A binder to this site on a SnoaL-like domain-containing protein from Pseudomonadota faces a mixed chemical problem. Nonpolar side chains from a helix and nearby strands lie close to acidic residues, an arginine and exposed loop backbone. Covering the nonpolar surface also displaces water from polar groups, which then need new partners. Here a nanobody was edited against that surface, and each mutant was compared with the working design, the best found up to that point. All structures and binding effects were evaluated by computer modelling, and none was measured.

Target sequence: MALFEKLVKSLESNTADDYLELLHPEYVFVRHQSGEEVAKEAWSATVTGMFNAMAEGKLSWSDTRCLYENDDILVYHNIGTFPDGTKESIIAVHTLRDGKIIRTESGATPLNL

Starting nanobody: QVQLVESGGGLVQAGGSLRLACIASGRTFSIRSMAWFRQAPGKEREFVAAISRRTGKTYYGESVKGRFTISRDNAKNTVYLQMNRLKPEDTAVYFCAADTEGFGLFGAPSGFDFWGQGTQVTVSS

Folding the sequences together gives this model.
């Protein structure tokens, strides 16, 4: 199963476990406003909250598409509907190492301001 | 890039009320939500309340629901926490937090990019 397919399937789960398994031990999330790198432990806490919000119907993802994938990189698009009702179009770039995501960089465009 | 300054803390009698304010400055246009957290000595930082800058939707921790009200004044880049029917258990340092990506709306401290230095609230019995 390609990494993109594993990623999409993990977002359909009720828990963060399958998603977190896709992350390299040295994973960082890059905040798109500041460039701050969020280490895996802190990011994992955020993702756990994200999955709880998804289970409650307060967060959802739509229009999820792979834009490019090889052994080194995965680029995808989706639309996030956030708990406050706002939507964003998101492009995410995942740097890969040893079949795992080691770094995520992203940009988000608000759709319903 | 965002600075947060809390005010309004102090000593108050149990059953009383207090109003906290948090003023944001700097790149305030990027703020998605603002929140209050609190930390008592020897305890983990606890979520108190959050408000969306974009929609005004509010969220509360279970221990304060019905007693505390979060509100905003976007023109002044300020959020308020009205604290009513205060209990000794509410004694803590109260921290303001801001989130620029929307991840703070999930309730965890790791979702917030920027933090104030805190203001002390002490509730005497």
């Amino acid at each position: 199963m390609a990494l993109f397919e594993k990623l999409v399937k993990s977002l359909e789960s009720n828990t963060a476990d399958d998603y977190l398994e896709l992350l390299h031990p040295e994973y960082v999330f890059v905040r798109h406003q500041s460039g701050e790198e969020v280490a895996k432990e802190a990011w994992s806490a955020t993702v756990t909250g994200m999955f709880n919000a998804m289970a409650e119907g307060k967060l959802s993802w739509s229009d999820t598409r792979c834009l490019y994938e090889n052994d080194d990189i995965l680029v995808y698009h989706n639309i996030g509907t956030f708990p406050d009702g706002t939507k964003e179009s998101i492009i995410a770039v995942h740097t890969l190492r040893d079949g795992k995501i080691i770094r995520t960089e992203s940009g988000a465009t608000p759709l319903n301001l | 890039q965002v600075q947060l300054v809390e005010s309004g803390g102090g000593l108050v009698q149990a059953g009383g009320s207090l109003r906290l304010a948090c003023i944001a400055s700097g790149r305030t246009f990027s703020i998605r939500s603002m929140a209050w957290f609190r930390q008592a000595p020897g305890k983990e930082r606890e979520f108190v309340a959050a408000i969306s800058r974009r929609t005004g939707k509010t969220y509360y921790g279970e221990s304060v629901k019905g007693r505390f009200t979060i509100s905003r004044d976007n023109a002044k880049n300020t959020v308020y926490l009205q604290m009513n029917r205060l209990k000794p258990e509410d004694t803590a340092v109260y921290f303001c937090a801001a989130d620029t990506e929307g991840f703070g709306l999930f309730g965890a401290p790791s979702g917030f990019d920027f933090w104030g230095q805190g203001t002390q609230v002490t509730v005497s019995s």

Residues are numbered sequentially along each chain, without an antibody numbering scheme, and every edit is in the nanobody. In the starting model, its CDR1 and CDR2 loops met the target's Q33 and the stretch from P83 to E88, while CDR3 spanned the helix and the region around the target's R31.

## Mutant 1: R32Y/E101D

The predicted effect of R32Y/E101D was strongly negative. In CDR1, R32 had formed a salt bridge with target E88 and a hydrogen bond to T86. In CDR3, E101 had lain against target R31 and H32, bonding to the H32 backbone. The edits removed one charge and shortened the reach of another, but the mutant could not be placed reliably on the target, so neither could be singled out.

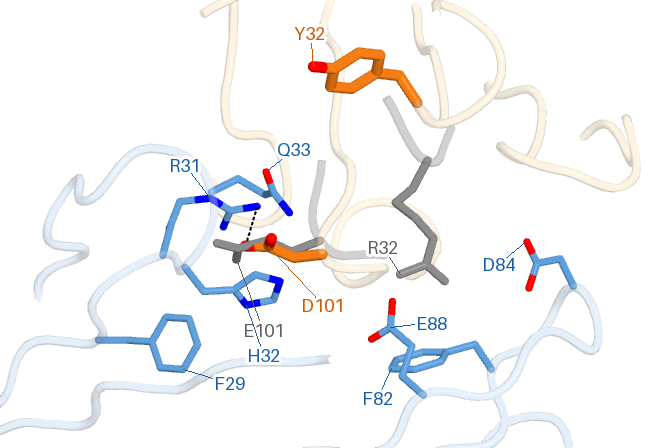
R32Y/E101D near target R31, H32 and E88, with old side chains in gray, new ones in orange and target residues in blue. In every panel, a dashed line is a polar contact in that particular model; the text goes by what most predictions agree on, which may be fewer bonds.

## Mutant 2: E101D/G102F

E101D/G102F, both in CDR3, was predicted to be damaging. The aspartate formed a salt bridge with target R31 and a hydrogen bond to H32, but gave up the glutamate's bond to the H32 backbone. G102 had only grazed target F82, whereas the phenylalanine packed against F82, E88 and I90. The added contacts brought no net benefit, perhaps because the loop needed glycine's flexibility or glutamate's length.

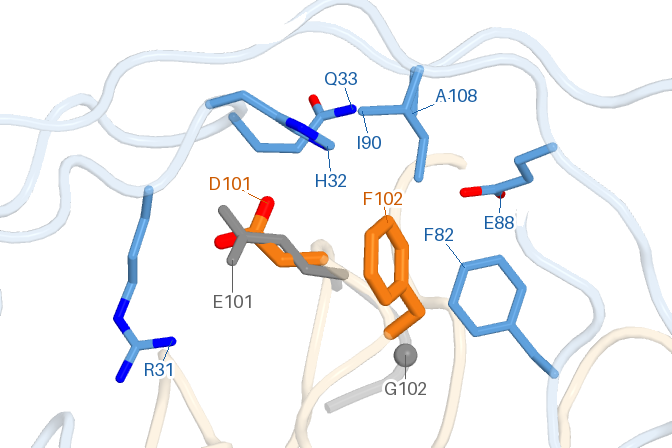
E101D/G102F with target R31, H32, F82, E88 and I90.

## Mutant 3: R54Q/D113Y

For R54Q/D113Y, the predicted effect was negative. R54 in CDR2 had paired with target E88 and rested on T86 and P110; glutamine merely brushed T86. In CDR3, tyrosine stayed against target R31 and hydrogen-bonded to E36, but could not keep the aspartate's salt bridge to R31. Binder T55 also lost its bond to the target's D84 backbone. Removing two complementary charges plausibly outweighed the new bond.

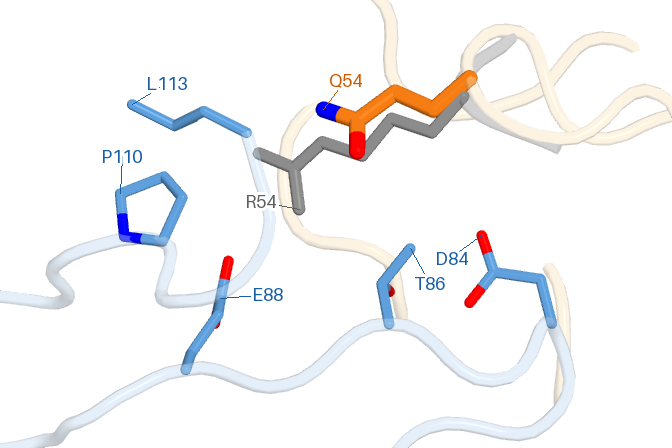
R54Q with target T86, E88 and P110.

## Mutant 4: T55G/F106A

T55G/F106A was predicted to be severely damaging, and no trustworthy arrangement of the complex emerged. T55 had packed against target D84 and bonded to its backbone. F106 in CDR3 had covered G49, M50 and A53 on the target's helix, along with L59, F82 and P83. Alanine is too small to fill that nonpolar space, a likely cost, although the loss of the threonine may also have mattered.

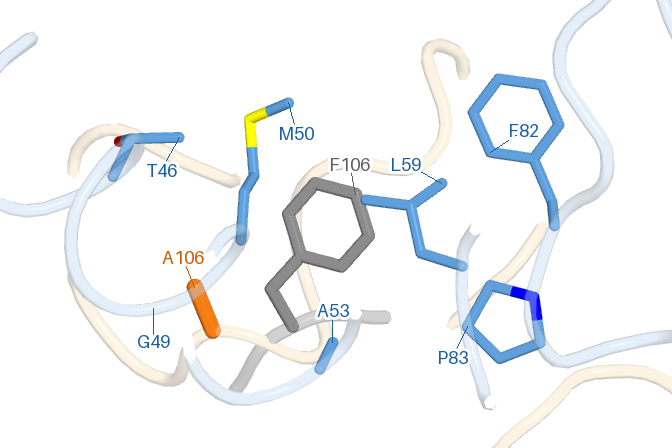
F106A with target G49, M50, A53, L59, F82 and P83.

## Mutant 5: S30N/L105F

S30N/L105F was predicted to be advantageous and became the working design. Position 30 in CDR1 made only glancing contact with target Q33 before and after. In CDR3, phenylalanine kept the leucine's packing against target P83 and D84 and extended it to F82. Elsewhere, binder R32 settled against target E88, binder F103 reached target M50, and the backbone of binder G111 bonded to target T46. A broad ring suits an aromatic and proline surface, but the two edits were not tested separately.

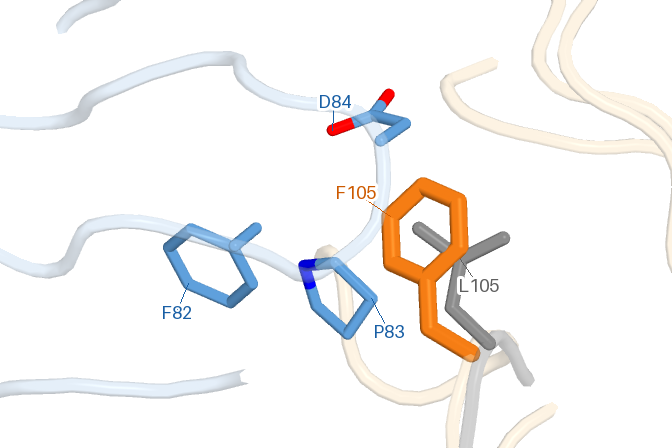
L105F with target F82, P83 and D84.

## Mutant 6: G102F/F114V

The CDR3 pair G102F/F114V had a strongly negative predicted effect. The new ring at 102 met target M50, F82 and I90, while valine lost the contact that F114 had made with target Q33. Binder T100 also left Q33, binder F105 left F82, and the salt bridge that E101 now made with target R31 broke. Bulk at 102 may have displaced its neighbours, though the smaller residue at 114 could have contributed.

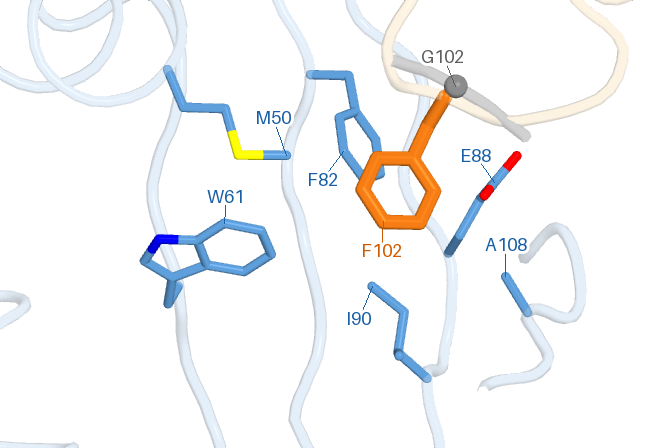
G102F with target M50, F82 and I90.

## Mutant 7: E101T/F106L

E101T/F106L was predicted to be highly damaging. Threonine, short and neutral, touched target H32 but lost the backbone hydrogen bond and the salt bridge to R31. Leucine still met target G49 and M50, yet fell short of A53, L59 and P83. Binder F103 shifted from target F29 to W61, and small gains elsewhere did not compensate. Both edits reduced reach, suggesting that polarity or greasiness alone was insufficient at these positions.

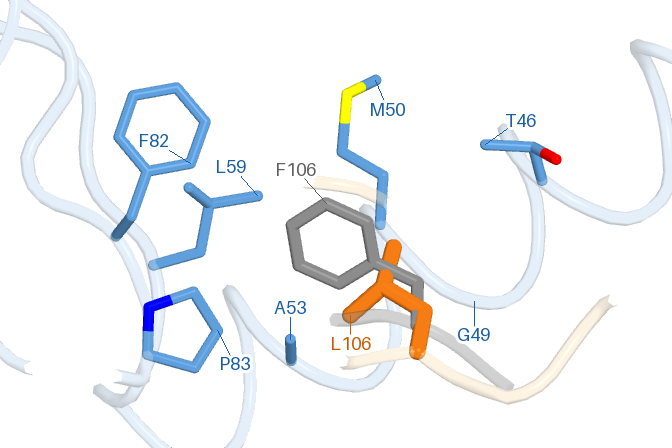
F106L with target G49, M50, A53, L59 and P83.

## Mutant 8: R32Y

The predicted effect of R32Y alone was positive, and the edit was carried forward. Tyrosine gave up the arginine's salt bridge to target E88 and hydrogen bond to T86, and lay against E88 and P110 instead. In CDR3, binder A108 gained contact with target T46 and binder S110 with target W43, while T100 left target Q33. Ring-on-proline packing and a closer fit to the helix may have repaid the lost polar bonds.

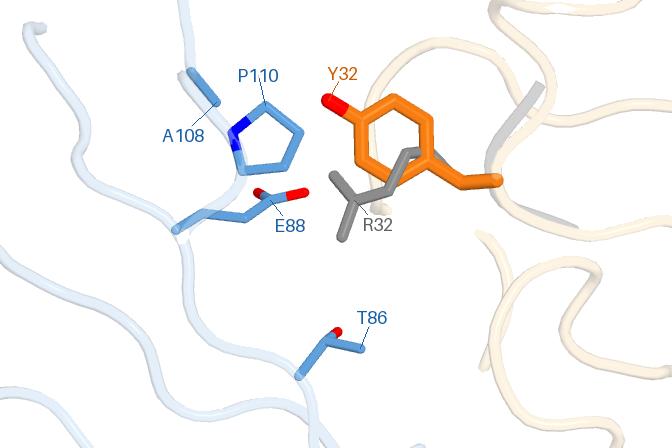
R32Y with target T86, E88 and P110.

## Mutant 9: Y32K/F105Y

Y32K/F105Y was predicted to be advantageous, and both edits entered the working design. Lysine left target P110 but kept the packing on E88 and restored the salt bridge. Tyrosine at 105 lay across target F82, P83 and D84, adding a hydrogen bond from its hydroxyl-bearing position to D84. Each edit offered a partner to a target carboxylate, and this mutant alone could not show which mattered more.

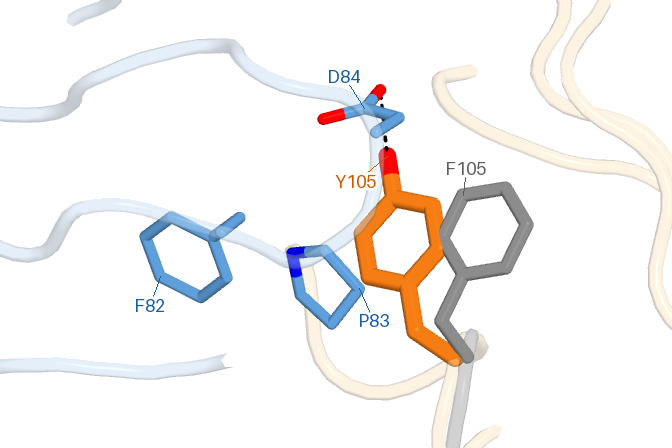
F105Y with target F82, P83 and D84.

## Mutant 10: K32Y/F112Y

With K32Y/F112Y, the predicted effect was strongly negative. Position 32 again traded its salt bridge to target E88 for packing on P110. Position 112 in CDR3 bonded to target R31 through its own backbone with either ring, so the added hydroxyl found no target partner. Binder F103 also lost contact with target T46. The missing charge pair was the more obvious suspect.

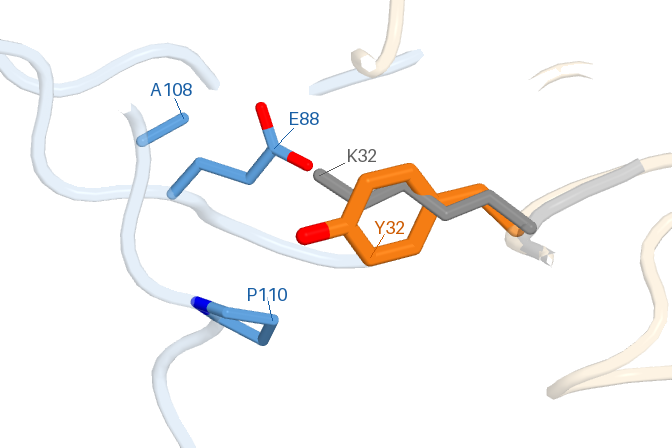
K32Y with target E88 and P110.

## Mutant 11: S110G

S110G was predicted to be very damaging. This CDR3 serine had packed against A42 and W43 on the target's helix and hydrogen-bonded to T46 and the A42 backbone. Glycine kept only the main-chain bond to target R31. Binder A108 and G111 lost their helix contacts too, and a new bond from N30 to target Q33 was no substitute. The small hydroxyl side chain appeared to fasten a whole loop segment to the helix.

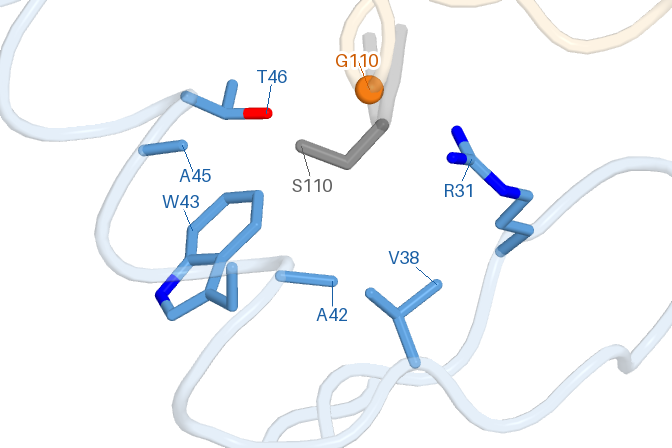
S110G with target R31, A42, W43 and T46.

## Mutant 12: Y105F/F112Y

Y105F/F112Y was predicted to be tolerated, with essentially no change, and was not adopted. Phenylalanine at 105 lost the hydrogen bond to target D84 but still covered F82, P83 and D84. The backbone at 112 kept its bond to target R31. Unless the edits cancelled each other, neither hydroxyl mattered much, perhaps because water can satisfy such groups about equally well.

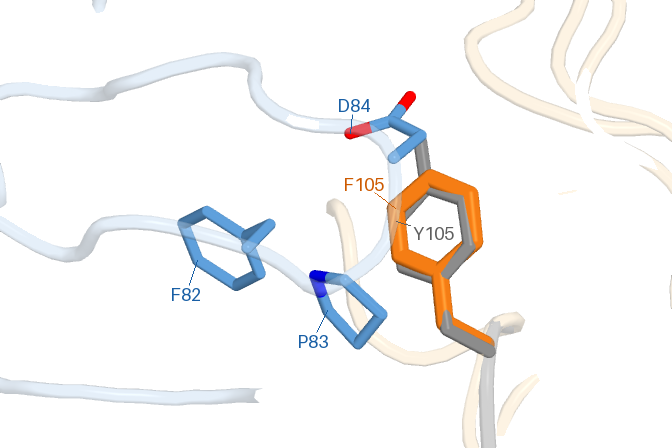
Y105F with target F82, P83 and D84.

## Mutant 13: K32Y

On its own, K32Y had a strongly negative predicted effect. Tyrosine packed against target E88 and P110 without the lysine's salt bridge. This reversal suggested that lysine had driven the gain in mutant 9. Charge could not be the whole explanation, however, since tyrosine had earlier outperformed arginine, which also paired with E88. Lysine's slimmer end may have fitted better, but the contacts did not establish this.

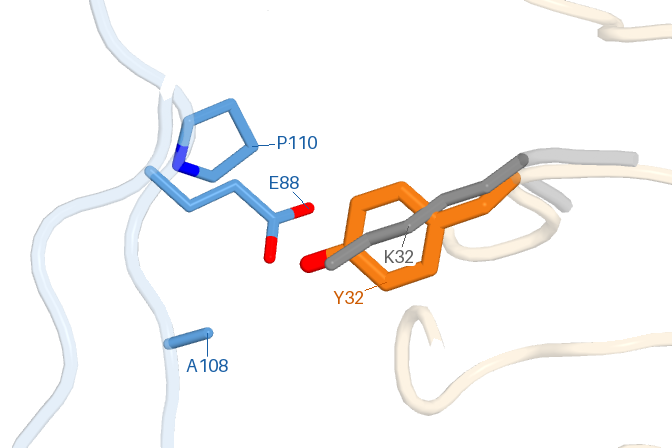
K32Y with target E88 and P110.

## Mutant 14: N30G/Y105F

N30G/Y105F was predicted to be markedly damaging. Glycine lost the asparagine's faint contact with target Q33, and F105 kept its packing without the bond to target D84. Binder A108 slipped from target T46, and binder S110 from W43. Because Y105F had been tolerated in mutant 12, suspicion fell on the glycine, which might have loosened CDR1. The direct contacts hardly explained so large a loss.

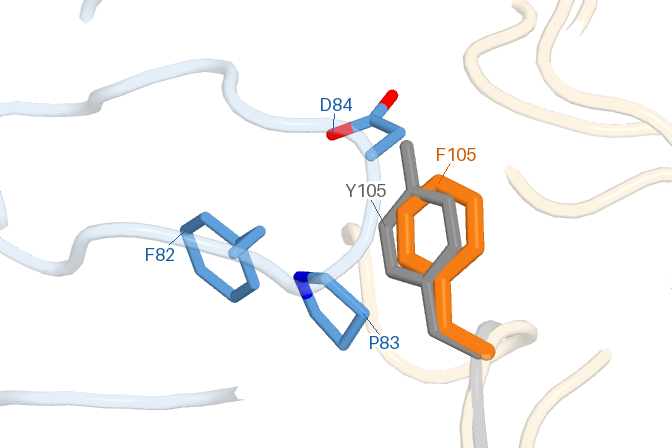
Y105F beside target F82, P83 and D84.

## Mutant 15: F29S/Y105F

The predicted effect of F29S/Y105F was sharply negative. Neither phenylalanine nor serine at binder position 29, in CDR1, made lasting contact with the target. F105 again lacked the bond to target D84, and binder S110 lost its packing on target W43. These changes seemed too small to account for the outcome. A phenylalanine here often packs into a nanobody's own core, so the serine may have deprived CDR1 of support.

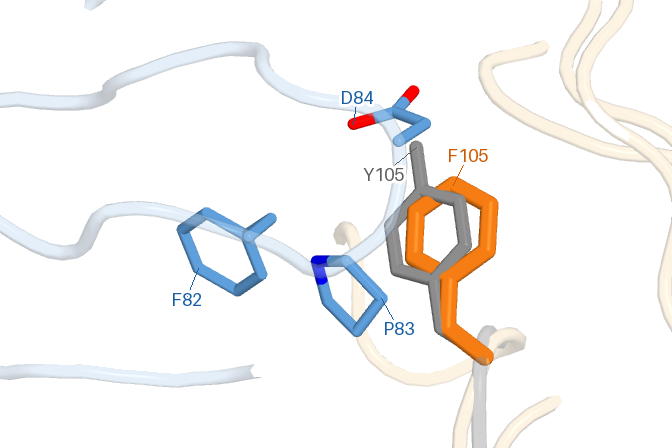
Y105F alongside target F82, P83 and D84.

## Mutant 16: K57F

K57F in CDR2 was predicted to be tolerated, about level with the working design, which was kept. Lysine had bonded to the backbone of target P83 and rested on D84. Phenylalanine packed against both residues without the bond, while binder T55 lost its packing on D84. This part of the target loop seemed to accept nonpolar contact as a fair exchange for a hydrogen bond.

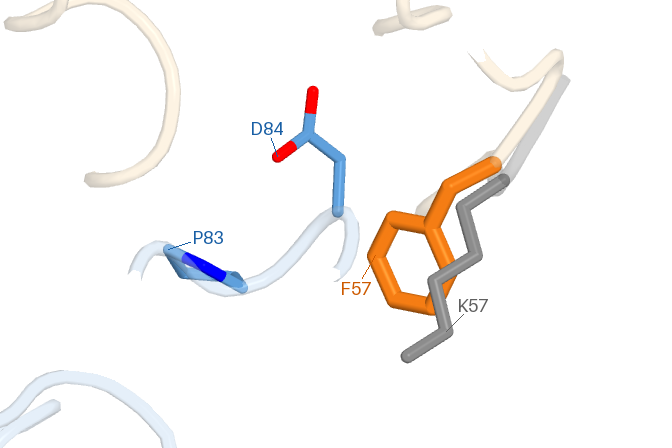
K57F with target P83 and D84.

## Mutant 17: E101D/Y105F

E101D/Y105F was predicted to be heavily damaging. Aspartate stayed against target R31 and H32, but lost contact with target F29 and the salt bridge to R31, and its backbone partner changed from H32 to Q33. F105 lost both target F82 and the bond to D84. Binder K32, A108 and S110 shed packing, although N30 engaged target Q33. Shortening the acid by one methylene may have pulled the loop out of register.

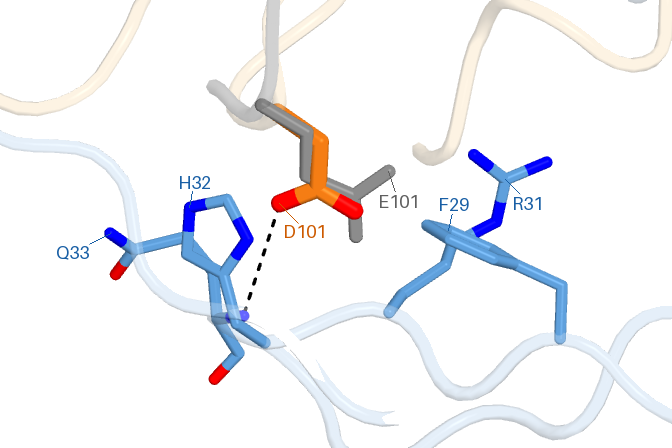
E101D with target F29, R31, H32 and Q33.

## Mutant 18: S52N/E101D

For S52N/E101D, the predicted effect was strongly negative. S52 in CDR2 had packed against and hydrogen-bonded to target D84, which the larger asparagine scarcely reached. D101 again bonded to the target's Q33 backbone, keeping contact with H32 but none with F29 or R31. Binder K32, R54 and T55 lost packing on target E88, T86 and D84, respectively. Both edits preserved chemical character, so altered geometry was the likely cost.

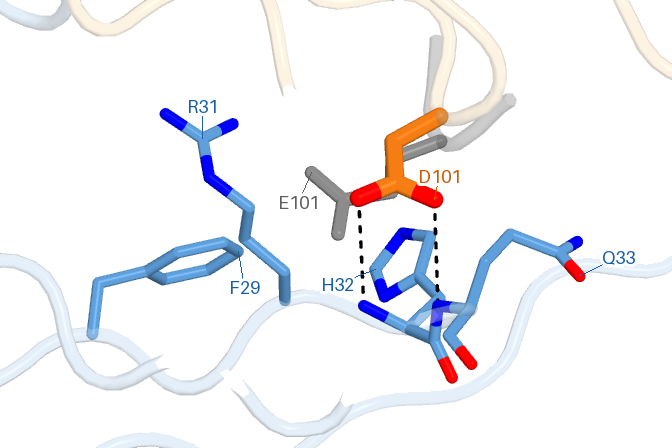
E101D beside target F29, R31, H32 and Q33.

## Mutant 19: S110P

S110P was predicted to be severely damaging. Proline kept the main-chain bond to target R31 and the packing on A42, but lost W43 and both hydrogen bonds to the helix. Binder A108 left target A45 and T46, and binder Y105 left F82, while N30 gained contact with Q33. Flexible glycine and rigid proline had both fared poorly, pointing to the serine hydroxyl that each lacked.

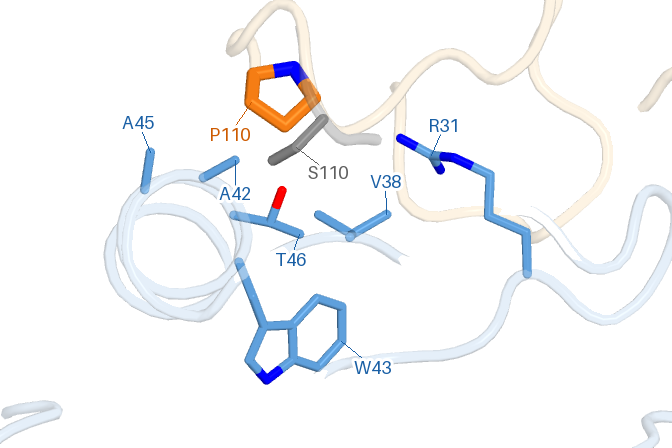
S110P with target R31, A42, W43 and T46.

## The design and its site

The best design overall was mutant 9, which differed from the start by S30N/R32K/L105Y. Its predicted binding was far better than that of the starting nanobody, and its interface was modelled with confidence.

Final nanobody: QVQLVESGGGLVQAGGSLRLACIASGRTFNIKSMAWFRQAPGKEREFVAAISRRTGKTYYGESVKGRFTISRDNAKNTVYLQMNRLKPEDTAVYFCAADTEGFGYFGAPSGFDFWGQGTQVTVSS

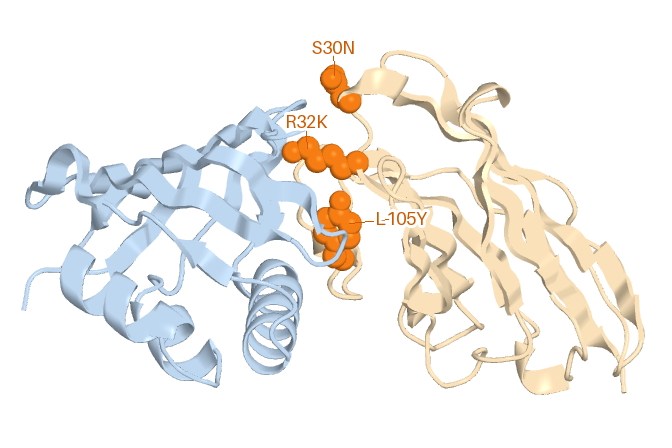
The final complex, with the target in pale blue, the binder in pale orange and side chains that differ from the start as orange spheres.

The predictions favored a binder with lysine at 32 facing target E88 and serine at 110 bonded to the target's helix, the two preferences best supported by single edits. Paired edits suggested keeping phenylalanine at 106 over the nonpolar patch around target M50, glutamate at 101 beside target R31 and H32, and an aromatic ring at 105 across target F82 to D84, with its hydroxyl apparently optional. Binder F103, never edited, added packing around target W43. Small hydroxyl residues at binder 52 and 55 held target D84, while position 57 accepted lysine or phenylalanine.

The predictions disfavored replacing serine 110 with glycine or proline, and mutants that shortened 101 or 106, filled glycine 102, or removed the charges at 54 and 113 together. They also cautioned against trimming binder F29, N30 or F114, despite their sparse target contacts. On this surface, the models appeared to reward side chains of the proper length and shape more than added contact alone.